Biochemist: The target is F-actin-monooxygenase MICAL1 from Elasmobranchii, possibly just one domain: MMQSWFTLVQDKNKLLNEESELMISARELELQDQKSRLEQELRRYMDMDASLKTKEDKLEEERIFQEMIEVVKMRDRLVTVLEQQRLQEMEQHAVLVPGAAAKDLSTSASITWT

The starting minibinder, 77 residues long, is: RRRRRRLRALRRASRALKGSLIRLYKATSSASSSSDDEDRDEDRDRDRDEKSRSISSAIFELLMAVEAVLDALFALD

Backbone model:
């Protein structure tokens, strides 16, 4: 009976982790697609003759650079979250003693951007 | 064990490349924002354009390098 309750808690945590991993994977695919589009556009601007670039073209090129930097930031954050989840899963499987260092990741993912 | 060592090396490279990218982009933005583009001196514009193109190419290569490291990190996870 205690083993049954323990199994239900483990199954719930496993499902929550799988849901989080699926959300991260879907977001990563979106970011890879955004990266590919931005890269293609940026190459077009970089291949343009500088004398033919208008002021608007130069501003758009800079905006694309900024967007690509933001994509890098988002992808780095997703990898960090995945690694934290994996470390926590390894600690839960390895720890048969009540761990005092359990971290609660129920807070918003945006909190680590600052 | 081999995977963990590669993971640590890739994370280190990612942080270093990201830092370099941000510093280079800020240096480019700072230099650009201090200049008035309404001046139509073509010689000055040509020199600035050549520098800007070289710097933009360096930023693009850094972006590609950082994204390649991230691709490798996601593949390990």
């Amino acid at each position: 009976m205690m083993q049954s309750w323990f199994t239900l808690v483990q199954d719930k945590n496993k499902l929550l982790n799988e849901e989080s991993e699926l959300m991260i994977s879907a977001r990563e695919l979106e970011l890879q697609d955004q990266k590919s589009r931005l890269e293609q556009e940026l190459r077009r601007y970089m291949d343009m003759d500088a004398s033919l670039k208008t002021k608007e073209d130069k501003l758009e090129e800079e905006r694309i650079f900024q967007e690509m930097i933001e994509v890098v930031k988002m992808r780095d954050r997703l990898v960090t979250v995945l690694e934290q989840q994996r470390l926590q899963e390894m600690e839960q499987h390895a720890v048969l003693v009540p761990g005092a260092a359990a971290k609660d990741l129920s807070t918003s993912a945006s909190i680590t951007w600052t | 064990r081999r995977r963990r060592r590669r993971l640590r090396a890739l994370r280190r490279a990612s942080r270093a490349l990201k830092g370099s990218l941000i510093r280079l982009y800020k240096a480019t933005s700072s230099a650009s924002s201090s200049s008035d583009d309404e001046d139509r001196d073509e010689d000055r514009d040509r020199d600035r354009d050549e520098k800007s193109r070289s710097i933009s190419s360096a930023i693009f290569e850094l972006l590609m390098a950082v994204e390649a490291v991230l691709d490798a990190l996601f593949a390990l996870d």

Where do they meet?

Structural biologist: Nothing is measured in a lab here; structures and outcomes alike are computed. The binder's second helix lies along hydrophobic target residues, including L42, M46, F65, V72 and V79, flanked by charged K35 and R75. Its first helix reaches the target's acidic D76 and E83.

Biochemist: Briefly, what does V to I at binder position 66 do to binding?

Structural biologist: It improves it, by prediction. Both side chains of this second-helix residue rest against target V72, and isoleucine's extra carbon probably fits more snugly. This becomes the parent, the best design so far, on which further changes are made.

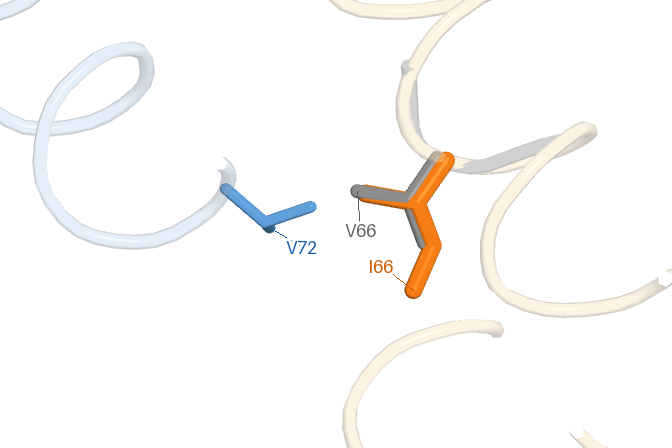
V to I at position 66 beside target V72, with the old side chain gray, the new one orange and the target blue. Here and below, any dashes link polar atoms that lie close in one sampled model; the text counts only contacts that most of the models share.

Biochemist: Are Y to R at 25, D to Q at 71 and F to W at 74 likely to be harmful?

Structural biologist: Yes, likely very harmful; no reliable complex emerges. The parent's Y25 hydrogen-bonds to target E62 and Q66, its D71 pairs with target R75, and its F74 nestles against target L78 and V79. Any of these could matter.

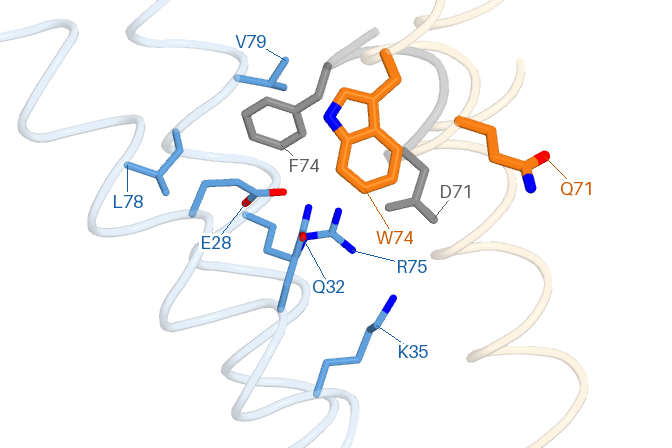
F to W at 74 and D to Q at 71, overlaid on the parent's pose near target R75, L78 and V79.

Biochemist: Do R to Q at 4, T to A at 28 and S to E at 32 gain affinity?

Structural biologist: Yes, predicted affinity improves, giving a new parent. Contacts don't explain it: among these first-helix positions, only the new Q4 even grazes the target, at M90.

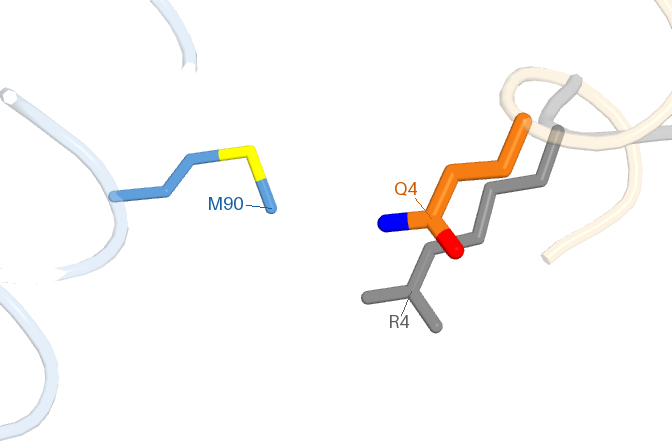
R to Q at 4 near target M90.

Biochemist: Up, down or flat after L to M at 70, L to F at 73, F to Y at 74 and D to S at 77?

Structural biologist: Predicted binding goes down, so the parent stays. Binder position 70 trades target V72 and D76 for V79, 73 adds E83, 74 swaps R75 and L78 for L82, and 77 loosens from L82. The helix end may fit less well.

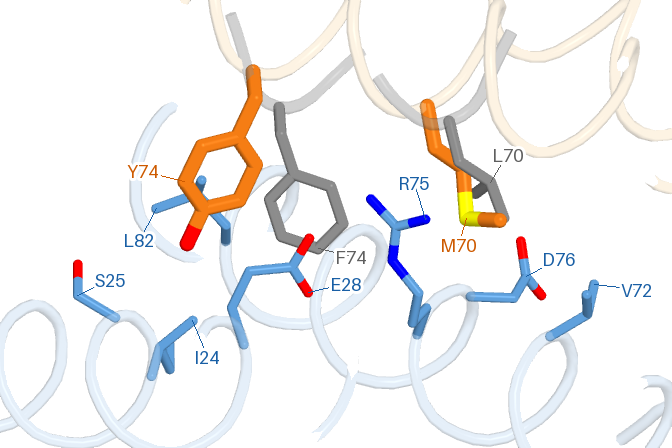
F to Y at 74 and L to M at 70 near target E28, V72, R75 and L82.

Biochemist: What do K to E at 18, E to H at 67 and D to P at 71 do?

Structural biologist: They sharply impair predicted binding, leaving the placement uncertain. They remove the charges that pair binder K18 with target D76, and binder E67 and D71 with target R75. Proline may also distort the helix.

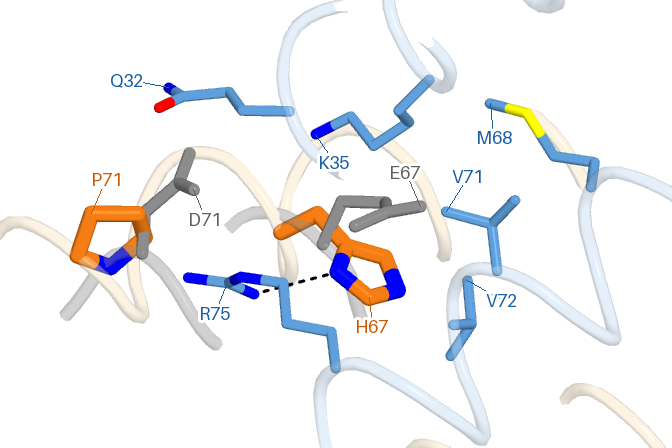
E to H at 67 and D to P at 71 near target K35 and R75.

Biochemist: Are R to K at 11, L to Q at 21 and D to N at 49 likely to hurt?

Structural biologist: Yes, likely badly, with no dependable binding arrangement. In the parent, R11 brushes target D76 and E83, L21 brushes target I69, and D49 touches target A50. Such modest contacts don't explain the drop.

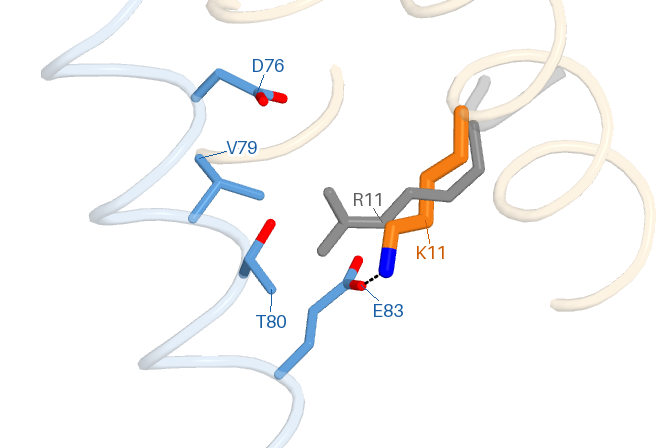
R to K at 11 near target D76, T80 and E83.

Biochemist: Is there an affinity gain from R to H at 53, I to L at 59 and F to N at 60?

Structural biologist: No, predicted affinity falls steeply, and the complex is unresolved. Binder R53 is peripheral and I59 touches target F65, but F60 covers target L42, M46 and F65. Small, polar asparagine would plausibly suit that greasy patch poorly.

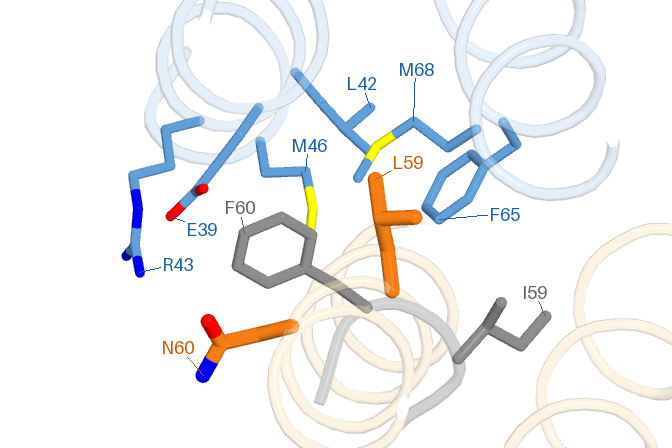
F to N at 60 and I to L at 59, overlaid on the parent's pose near target L42, M46 and F65.

Biochemist: Which way with S to T at 14, F to I at 60, E to I at 67 and L to F at 70?

Structural biologist: Far down, by prediction, with no trustworthy placement. Binder S14 only skims target D76, but the other changes remove the ring at 60, the acid facing target R75 and the leucine against target V72. Their effects can't be separated.

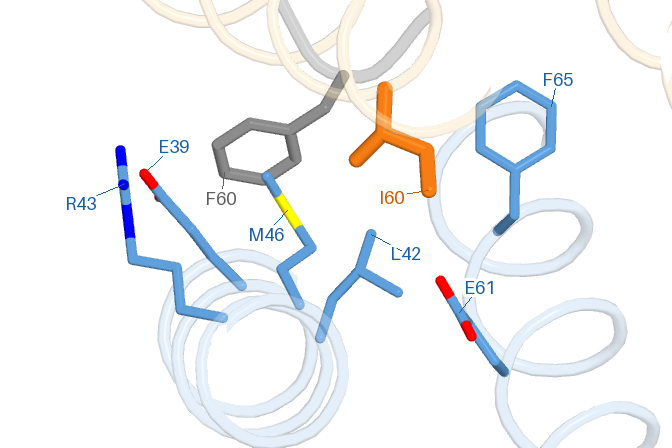
F to I at 60 near target L42, M46 and F65.

Biochemist: And the effect of R to Q at 11, F to S at 60 and L to Q at 63?

Structural biologist: Predicted binding is severely impaired, without a credible complex. Binder R11 makes only glancing contacts, whereas F60 and L63 cover the hydrophobic stretch from target L42 and M46 to M68 and I69. Making both polar probably costs that burial.

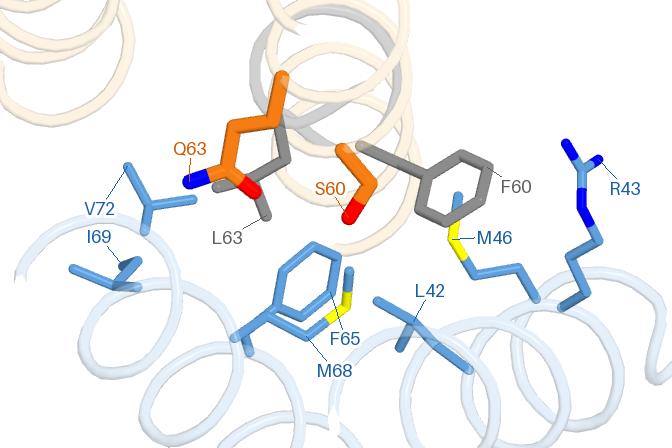
F to S at 60 and L to Q at 63, overlaid on the parent's pose near target M46, F65 and M68.

Biochemist: Should I expect harm from K to R at 18, E to D at 67 and D to L at 77?

Structural biologist: No, they are likely beneficial, and this is the new parent. Binder positions 18 and 67 keep their salt bridges to target D76 and R75. The terminal L77 keeps target L82, adds E83 and makes a backbone hydrogen bond with R86. Binder R11 also pairs with target D76. Preserved charges and a greasier tip may both help.

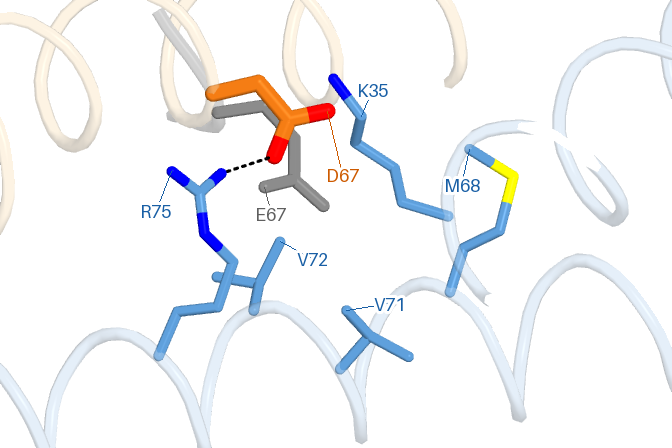
E to D at 67 near target K35 and R75.

Biochemist: Do R to Y at 11, R to A at 53, D to M at 67 and L to Y at 70 raise affinity?

Structural biologist: No, predicted affinity is about unchanged, so the parent stays. Binder positions 11 and 67 lose their salt bridges, while 53 remains marginal. In possible compensation, M67 spreads across target M68, V71 and V72, and Y70 hydrogen-bonds to target D76.

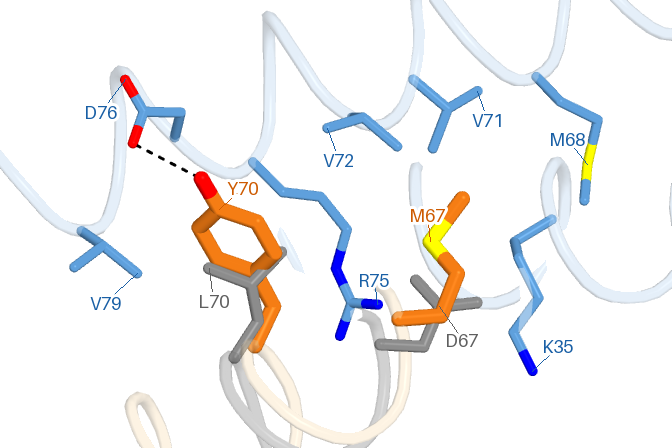
D to M at 67 and L to Y at 70 near target M68, V72, R75 and D76.

Biochemist: Up, down or flat for R to K at 11, L to Y at 21, I to L at 59 and L to F at 70?

Structural biologist: Far down, in the prediction. Binder F70 adds target D76 and V79, and L59 keeps target F65, but K11 and Y21 make no lasting contact. Binder R18 also loses target D76, so the first helix appears less anchored.

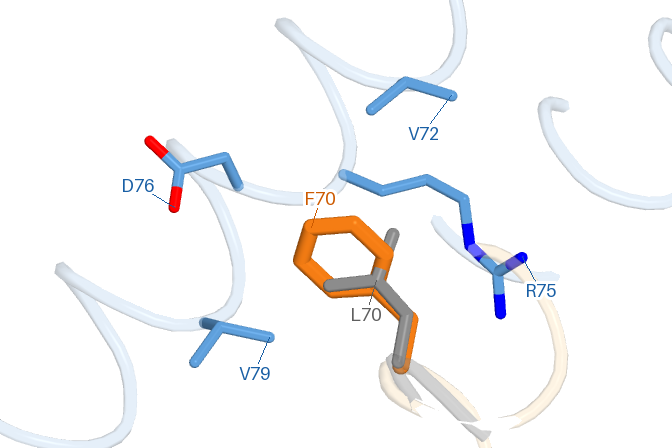
L to F at 70 near target R75, D76 and V79.

Biochemist: Briefly, S to E at 35?

Structural biologist: No real predicted effect, and it isn't kept. Neither side chain at this first-helix position engages the target.

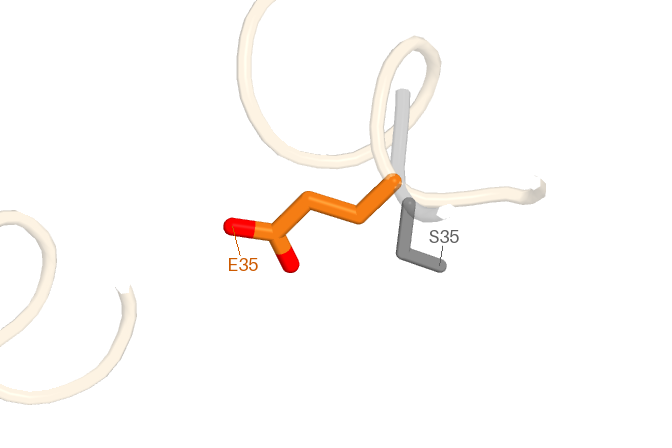
S to E at 35, with no target residue close enough to draw.

Biochemist: Is I to L at 59, alone, likely to be harmful?

Structural biologist: Yes, likely harmful. Both isomers touch target F65, so the contacts offer little explanation; branching may affect the fit. It may also have contributed to the earlier drops that included it.

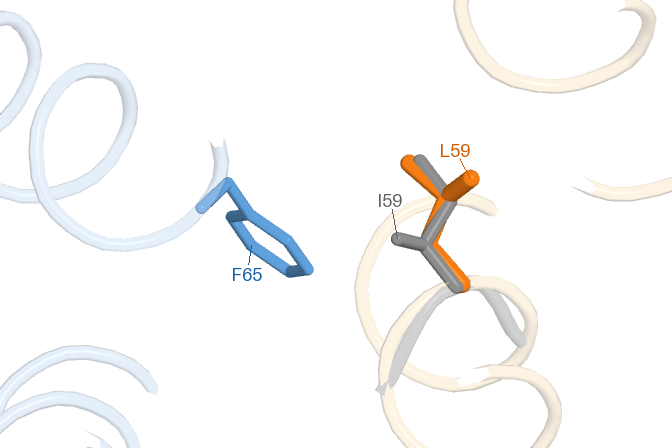
I to L at 59 beside target F65.

Biochemist: Do R to S at 1, L to V at 7, R to Q at 11 and R to Q at 53 gain affinity?

Structural biologist: Yes, predicted affinity improves greatly, making a new parent. The binder shifts: V7 meets target E83, and Q11 replaces salt bridges with hydrogen bonds to target D76, while still bonding to T80. Binder R15 takes over from R18 in pairing with target D76. Binder S1 and Q53 make no lasting contact. The reseated first helix may explain the gain, but no single change earns the credit.

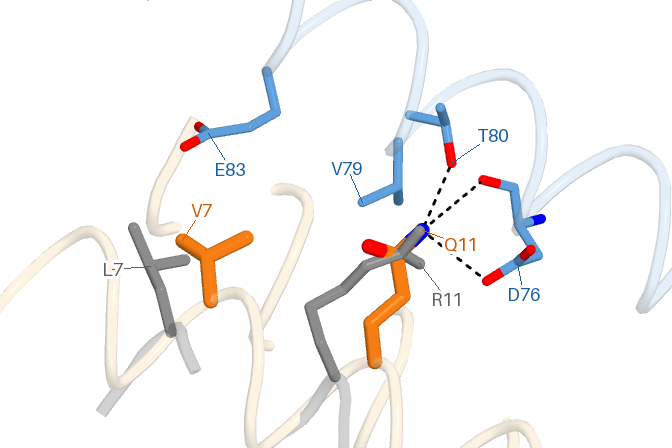
R to Q at 11 and L to V at 7 near target D76, T80 and E83.

Biochemist: Which direction for A to R at 13, D to K at 49 and S to T at 56?

Structural biologist: Down, by prediction. Binder R13 stays clear of the target, K49 removes a repulsion with the target's own D49, and T56 settles against target M46. However, binder Q11 loses its hold on target D76, which may outweigh those gains.

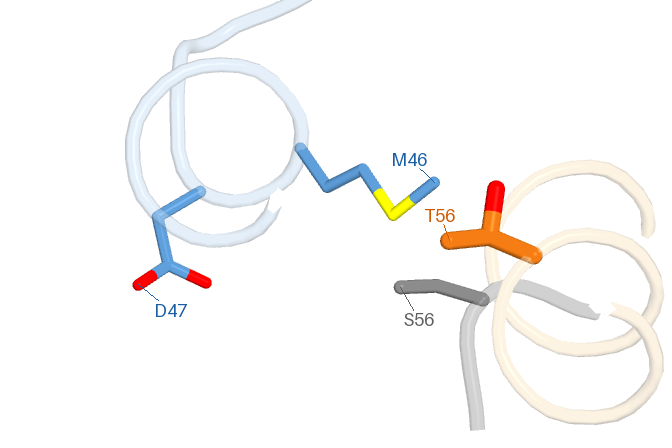
S to T at 56 near target M46 and D47.

Biochemist: What about R to A at 18, D to E at 43 and D to Q at 71?

Structural biologist: Essentially no predicted effect, so the parent stays. The binder shifts, its position 18 gives up target I69, V72 and K73, and 43 remains uninvolved. Binder Q71 keeps the hydrogen bond to target Q32, shedding both the R75 salt bridge and the E28 repulsion, which may roughly cancel.

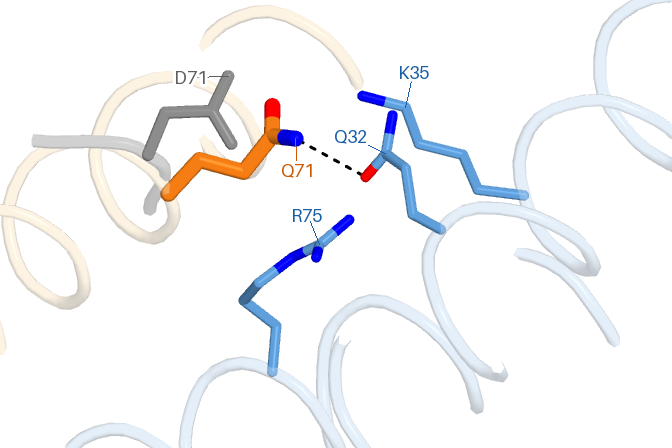
D to Q at 71 near target Q32, K35 and R75.

Biochemist: Which design is best overall?

Structural biologist: That parent, predicted to bind far better than the start: SRRQRRVRALQRASRALRGSLIRLYKAASSAESSSDDEDRDEDRDRDRDEKSQSISSAIFELLMAIDAVLDALFALL

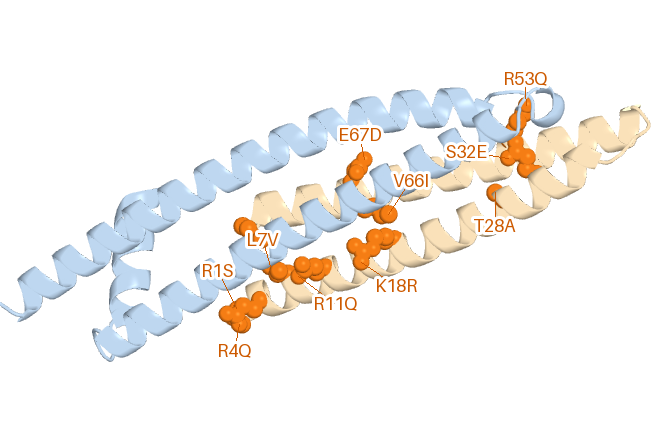
The final complex, target pale blue and binder pale orange, with side chains that differ from the start as orange spheres.

Biochemist: So what does this target want?

Structural biologist: The predictions favor a hydrophobic second-helix face: binder F60 against target L42 and M46, L63 against M68, isoleucine at 59 and 66, and L70, L73, F74 and L77 along the stretch from target R75 to L82. Binder acids at 67 and 71 suit target K35 and R75, though each can be replaced in some combinations. On the first helix, they favor hydrogen-bonding Q11 and positive R15 facing target D76, with L21 and Y25 against target F65.

They argue against leucine at 59 and, less certainly because the changes came in groups, against losing the ring at 60, a polar residue at 63, proline at 71, lysine at 11 and phenylalanine at 70.